# Nanobody design against a DUF1059 domain-containing protein

Target, a DUF1059 domain-containing protein from Pseudomonadota: MARQFIDCREFPSDSKCTIAISADSQEELMEAAVQHAVAVHGAKDTPEFREEVRRSMHAGTPPLKVA

Starting binder, a nanobody numbered sequentially along its chain: QVQLVESGGGSVQAGGSLRLSCAASGNTSRLSIMGWFRQGPGKEREGVASIRRYFGFTYYTDSVKGRFTISQDNAKNTIYLQMNSLKPEDTAMYFCAGSLDVYPNYDDENDYDYWGRGTQVTVSS

Folding the sequences together gives this model.
């Protein structure tokens, strides 16, 4: 039941995406992150992409600023 | 288990353009990031541009922003570097690199697991 997040600010990019997504379940976080990446970043929803999303998850909540 | 092969290097005059290619083969599904490093005469190797293969995010070092564009064709497991408005300072051996790390330091060559042999780019005045 640990809360997790994915944070676009951590990817080096000129895309200016500042969205972070948090959830208490990996399933909720996965679906939100995948929908965001497909709609906004042009990602394709494949098993390989979903594994990359899973590998990008952090425990806890996103910081107010990225280092 | 991953091999990276660069192509497209050569000599051009300042203001010219070149396009580099890097084809990846082997077990490439775990490569989270691919990118380009370069090493000029008497200089340390430095990161140039990188792309997160599955998210599509790109990174550029400041000296190439607006002039270089990294792109990919995942169906061919290939990344490209379009280099426009070339300057003599861009003269270097350009290396393709791949990382299994989800969050590598893009400037740190030690965060990259696979390397090509390099392709020479020479820009004359």
């Amino acid at each position: 039941m640990a809360r997790q997040f994915i944070d676009c600010r951590e990817f080096p990019s000129d895309s200016k995406c500042t969205i972070a997504i948090s959830a208490d379940s990996q399933e909720e976080l996965m679906e939100a992150a995948v929908q965001h990446a497909v709609a906004v970043h042009g990602a394709k929803d494949t098993p390989e992409f979903r594994e990359e999303v899973r590998r990008s998850m952090h425990a806890g909540t996103p910081p107010l600023k990225v280092a | 288990q991953v091999q990276l092969v660069e192509s497209g290097g050569g000599s051009v005059q300042a203001g010219g353009s070149l396009r580099l290619s890097c084809a990846a083969s082997g077990n490439t599904s775990r490569l989270s990031i691919m990118g380009w490093f370069r090493q000029g005469p008497g200089k340390e190797r430095e990161g140039v541009a990188s792309i997160r293969r599955y998210f599509g995010f790109t990174y550029y070092t400041d000296s190439v922003k607006g002039r270089f564009t990294i792109s990919q064709d995942n169906a061919k497991n290939t990344i490209y570097l379009q280099m426009n408005s070339l300057k003599p300072e861009d003269t270097a051996m350009y290396f393709c690199a791949g990382s299994l790390d989800v969050y590598p330091n893009y400037d740190d060559e030690n965060d990259y697991d696979y390397w090509g042999r390099g392709t020479q780019v020479t820009v004359s005045s």

All structures here, and all verdicts on whether binding rises, falls or holds, come from computation rather than measurement.

## CDR2 and CDR3 tyrosines and their neighbours

Q: Does the binder variant Y54->F + D101->K + Y103->R weaken the interaction with the target?

A: Yes, it is predicted to be weaker than the starting design, which remains the incumbent, or best design so far. Originally, binder Y54 (CDR2) rests against target E48, F49 and E52, while D101 (CDR3) grazes target R55. Binder Y103 (CDR3) lies against target E10, F11, S56 and H58 and hydrogen-bonds to the S56 backbone. The variant has no reliable pose, and no single mutation can be blamed.

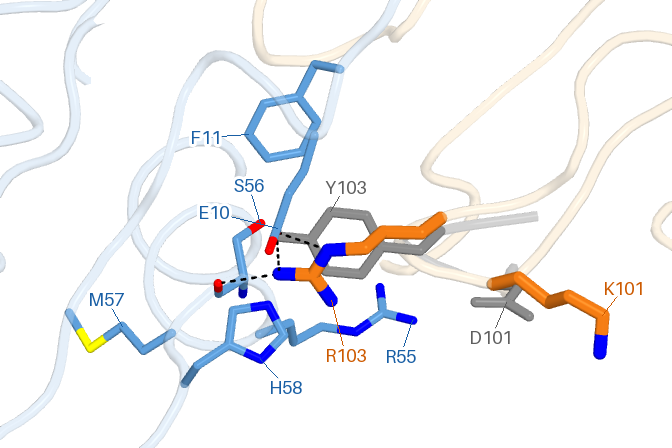
Binder Y103->R and D101->K near target E10, F11, R55, S56 and H58, with old side chains gray, new ones orange and target residues blue. Dashes in these pictures mark polar contacts in a single prediction; the text counts only contacts that most of the models share.

Q: What is the binding consequence of Y59->K?

A: Reduced predicted binding. Binder Y59, in CDR2, only brushes target P12, yet with lysine the complex cannot be modelled confidently. So faint a contact does not explain the loss.

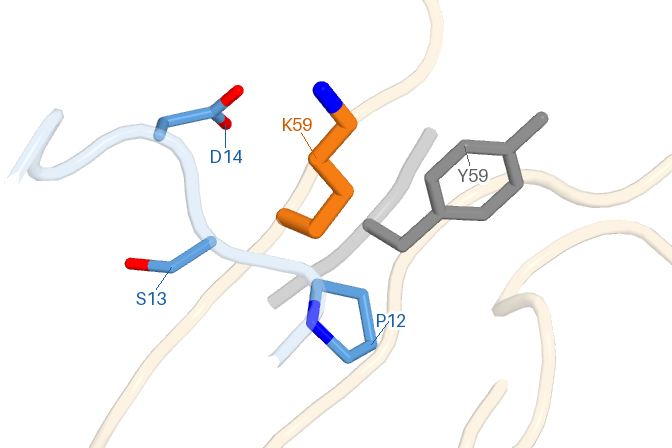
Binder Y59->K beside target P12, S13 and D14.

Q: Does Y103->L impair binding?

A: Yes, predicted binding is impaired, and no dependable pose emerges. Leucine is hydrophobic but lacks tyrosine's flat ring and hydroxyl. The packing around target F11 and H58 and the hydrogen bond to the S56 backbone probably depend on those features.

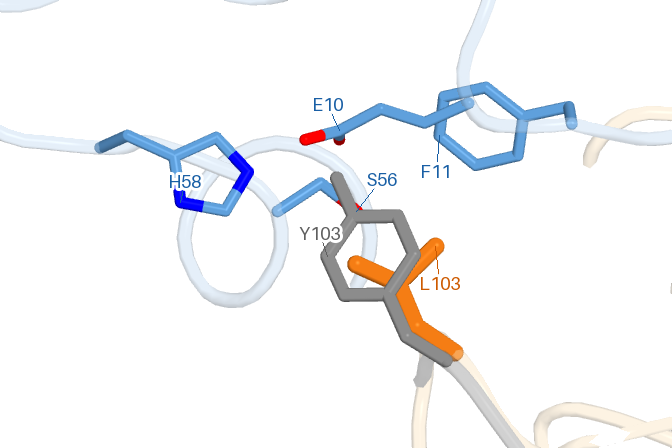
Binder Y103->L among target E10, F11, S56 and H58.

## Around target E52 and F11

Q: Does S32->E do anything to binding at all?

A: Yes, it is predicted to weaken it. Binder S32, in CDR1, hydrogen-bonds to target E52 and R55, whereas the glutamate variant finds no convincing placement. A longer, negative side chain may crowd this spot and repel target E52.

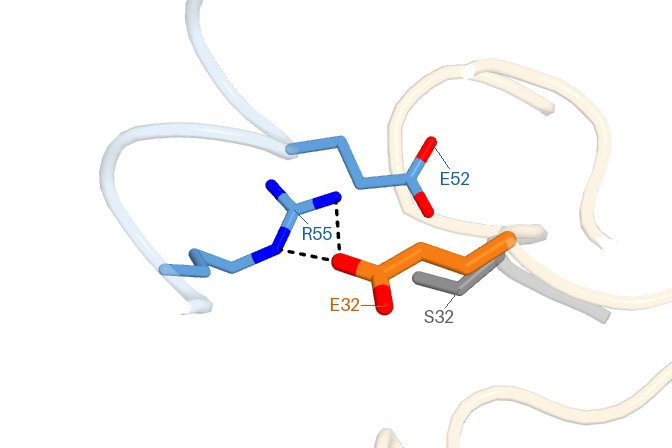
Binder S32->E next to target E52 and R55.

Q: Does F57->E show enhanced affinity over the incumbent?

A: No, predicted affinity is diminished. Binder F57, in CDR2, nestles against target F11, S13 and H41. The variant's pose is uncertain, but trading a ring for a carboxylate plausibly sacrifices packing and puts a charge against a nonpolar surface.

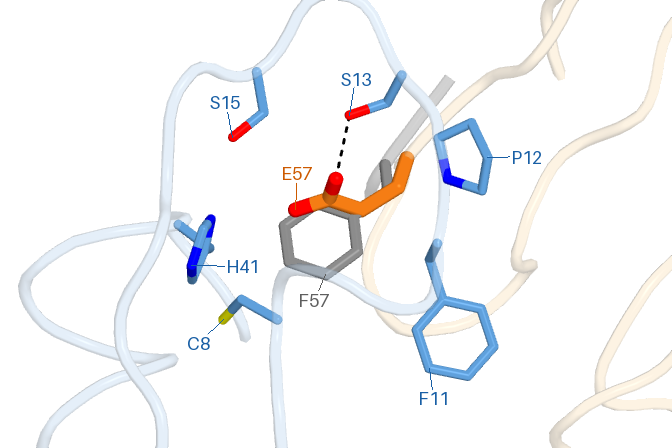
Binder F57->E near target F11, S13 and H41.

Q: Does F57->I weaken the interaction?

A: Yes, the modelled interaction weakens, again without a trustworthy pose. Isoleucine is nonpolar, so hydrophobicity alone seems insufficient. Target F11 and H41 may need the reach and flat face of a ring.

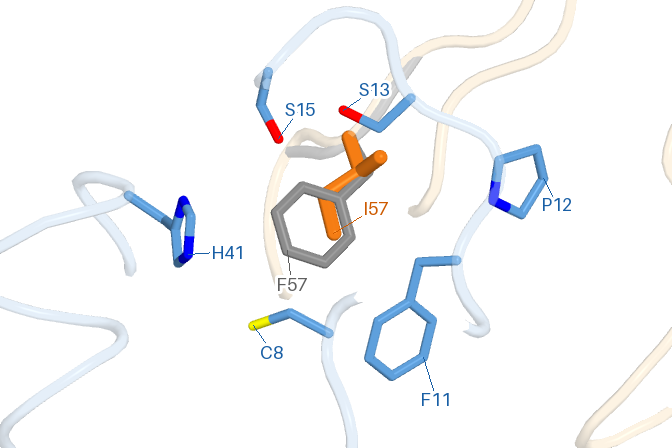
Binder F57->I, laid onto the earlier design's pose, near target F11, S13 and H41.

Q: How does R52->K affect binding?

A: Predicted binding is reduced. Binder R52, in CDR2, leans on target F11 and forms a salt bridge with target E52. Lysine keeps the charge, yet the binder cannot be placed with confidence. Arginine's planar end may matter as a packing surface for target F11.

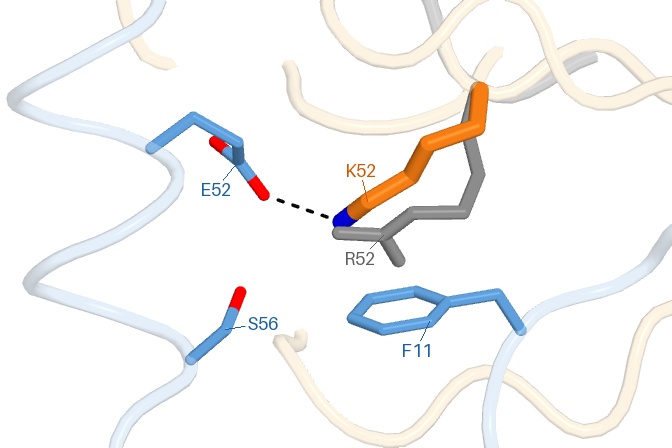
Binder R52->K near target F11, E52 and S56.

Q: Does F55->W impair binding?

A: No, it greatly improves predicted binding, and this variant becomes the incumbent. Binder F55, in CDR2, contacts target F11, F49, E52 and V53. Tryptophan keeps F11 and F49 and exchanges the other two for target A37 and H41. Its larger ring system probably fills this mostly hydrophobic pocket more completely.

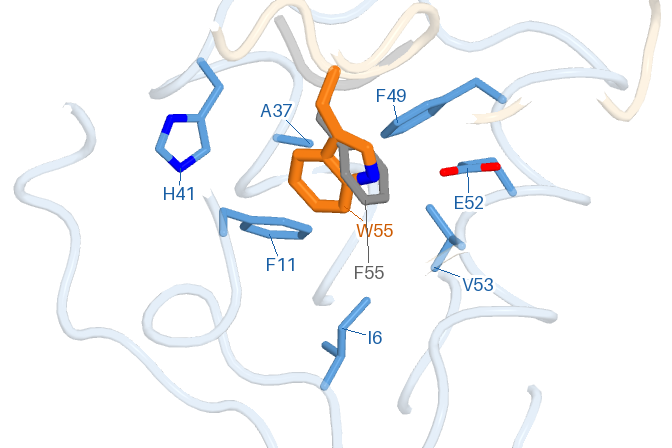
Binder F55->W among target I6, F11, A37, H41, F49, E52 and V53.

## Target R55 and the loop around P12

Q: Does R30->H do anything to binding?

A: Not really. It is predicted to be about neutral and is not adopted. Binder R30, in CDR1, forms a salt bridge with target E51 but also presses against the like-charged target R55. Histidine keeps only the packing on R55, so the lost attraction and relieved repulsion may cancel. Elsewhere, binder F57 picks up target S15.

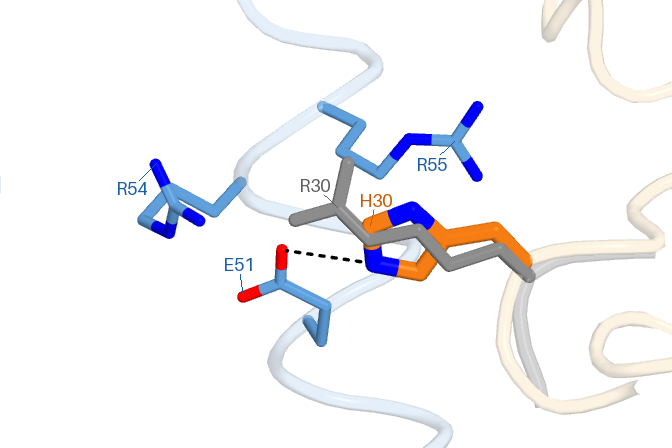
Binder R30->H near target E51, R54 and R55.

Q: With W55 now in the binder, does Y59->K show enhanced affinity over the incumbent?

A: No, computed affinity is diminished. In the incumbent, Y59 rests on target P12. Lysine touches target P12 and S13, and both it and binder framework residue K65 gain salt bridges to target D14. However, binder Y106 loses its hold on P12. New charge pairs need not pay off, perhaps because water competes for them.

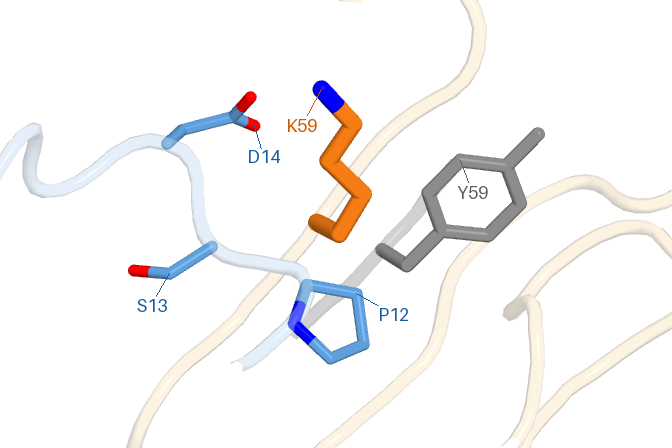
Binder Y59->K alongside target P12, S13 and D14.

Q: Does T58->I + Y59->N + V102->I weaken the interaction?

A: Yes, it is predicted to weaken. In CDR2, T58 only skims target P12 and D14, whereas I58 makes a backbone-to-backbone hydrogen bond with D14. N59 keeps little of tyrosine's packing on target P12. In CDR3, V102 contacts target R55 and S56, while I102 contacts E52 and R55.

Binder W55 adds target E52 and V53, binder K65 pairs with target D14, and binder Y106 leaves P12. Looser packing on that proline might outweigh the gains, but the mutations' effects cannot be separated.

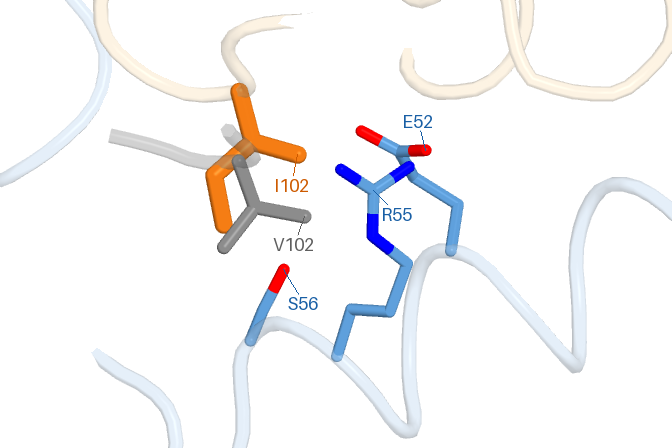
Binder V102->I near target E52, R55 and S56.

Q: What is the binding consequence of R30->H + F57->M + Y59->K?

A: Reduced predicted binding. H30 gives up the salt bridge to target E51 and stays against R55. M57 retains phenylalanine's contacts with target F11 and H41 and adds S13. K59 keeps target P12, adds S13 and pairs with D14, which also gains a backbone hydrogen bond from binder Y60 and a salt bridge from binder K65. These additions do not explain the decline. Losing the ring at binder position 57 may contribute, but Y59->K is already unfavorable alone.

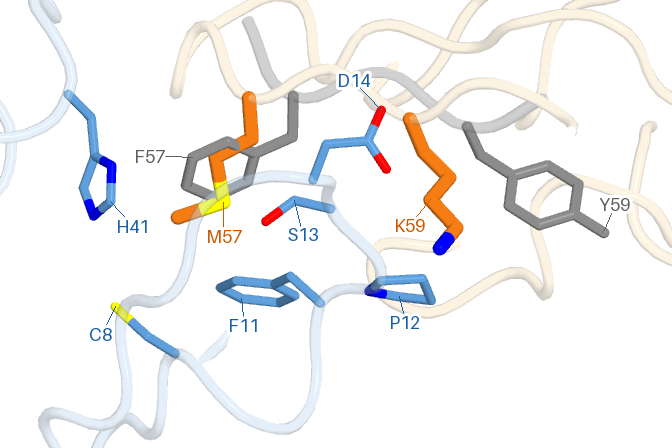
Binder F57->M and Y59->K near target F11, P12, S13, D14 and H41.

Q: Does R30->H + R52->Y + Y59->K impair binding?

A: No, it improves predicted binding, and all three mutations enter the incumbent. H30 again keeps only target R55, and K59 again reaches target P12, S13 and D14. Binder Y52 gives up arginine's salt bridge to target E52 and lies across both F11 and P12. Binder W55 leaves target H41, gains E52 and V53, and hydrogen-bonds to S56. Binder Y103 loses a hydrogen bond to target E10.

Since R30->H alone is neutral and Y59->K alone is unfavorable, a ring at binder position 52 is a plausible contributor. It is never tested alone, however, so the gain belongs to the combination.

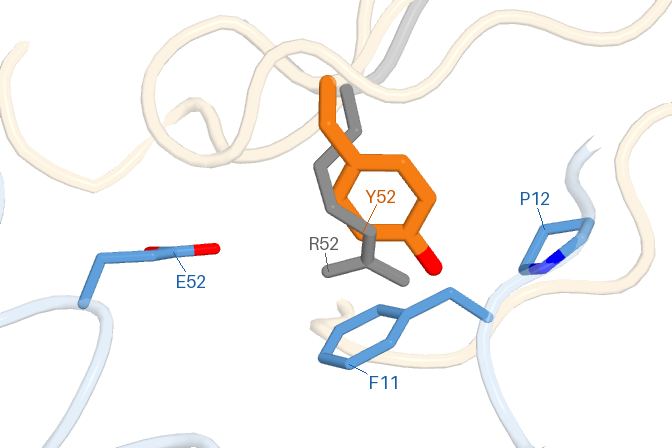
Binder R52->Y near target F11, P12 and E52.

## Helix and loop contacts across the CDRs

Q: Does S32->N do anything to binding?

A: Yes, it is predicted to weaken it severely. Serine's hydrogen bonds to target E52 and R55 give way to simple packing on E52. Binder H30 also loses target R55, binder W55 loses E52, and binder Y106 loses P12. Because uncharged asparagine is disfavored as well as glutamate, the site probably needs serine's small size and hydroxyl geometry.

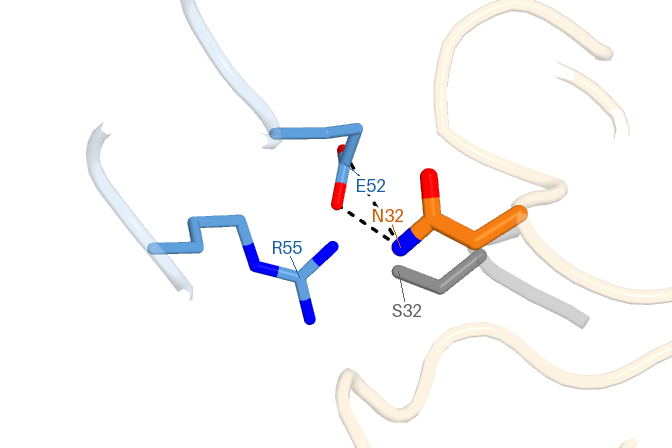
Binder S32->N next to target E52 and R55.

Q: Does Y54->H show enhanced affinity over the incumbent?

A: No, predicted affinity is diminished. Histidine meets the same target residues as tyrosine, E48, F49 and E52, so the contacts offer no clear explanation. Its smaller, more polar ring may cover them less well.

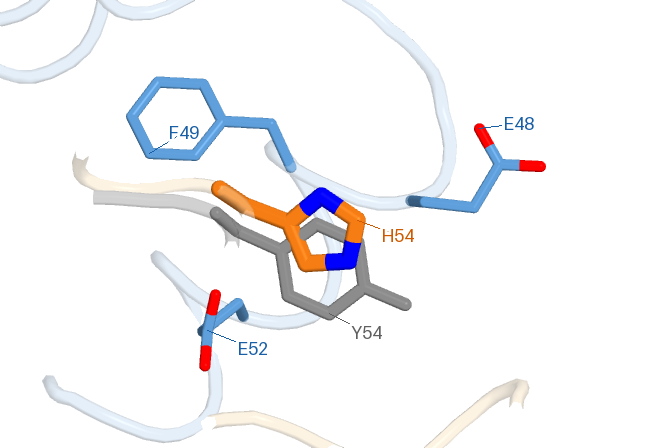
Binder Y54->H against target E48, F49 and E52.

Q: Does Y106->I weaken the interaction?

A: No, the modelled interaction tightens, and the mutation is kept. Both side chains sit against target P12 from CDR3. Meanwhile, binder W55 loses target E52, binder V102 loses S56, and binder K59 loses its salt bridge to D14. The contacts do not account for the gain, though a compact nonpolar side chain may fit the proline better.

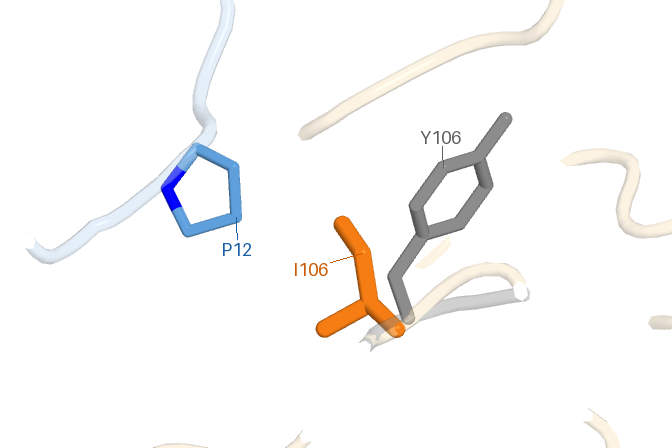
Binder Y106->I beside target P12.

## What this target wants

The best design carries R30->H + R52->Y + F55->W + Y59->K + Y106->I. It has a confidently modelled interface and is predicted to bind far better than the start.

Final binder: QVQLVESGGGSVQAGGSLRLSCAASGNTSHLSIMGWFRQGPGKEREGVASIYRYWGFTKYTDSVKGRFTISQDNAKNTIYLQMNSLKPEDTAMYFCAGSLDVYPNIDDENDYDYWGRGTQVTVSS

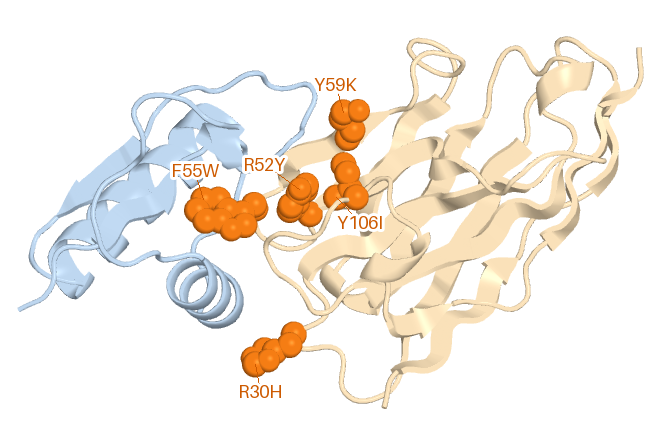
The final complex, with the target pale blue, the binder pale orange and side chains that differ from the start as orange spheres.

The predictions favor aromatic rings around target F11. Binder W55 gives the largest gain, ending up against target I6, F11, A37, F49, V53 and S56, with a hydrogen bond to S56. Binder F57 and Y103 also cover F11, and binder Y52, adopted within a combination, spans F11 and P12.

Along the target helix, they favor tyrosine at binder position 54 and a small serine at 32 to hydrogen-bond with target E52 and R55. The backbone of binder L100 also bonds to R55, and binder position 30 accepts arginine or histidine. Against target P12, isoleucine is preferred to tyrosine at binder position 106.

The predictions discourage non-aromatic replacements at binder positions 57 and 103, larger side chains at 32, lysine at 52 and histidine at 54. Salt bridges to target D14 bring no dependable predicted benefit, and binder K59 is favored only in combination. Overall, close packing appears to matter more than added charge pairs.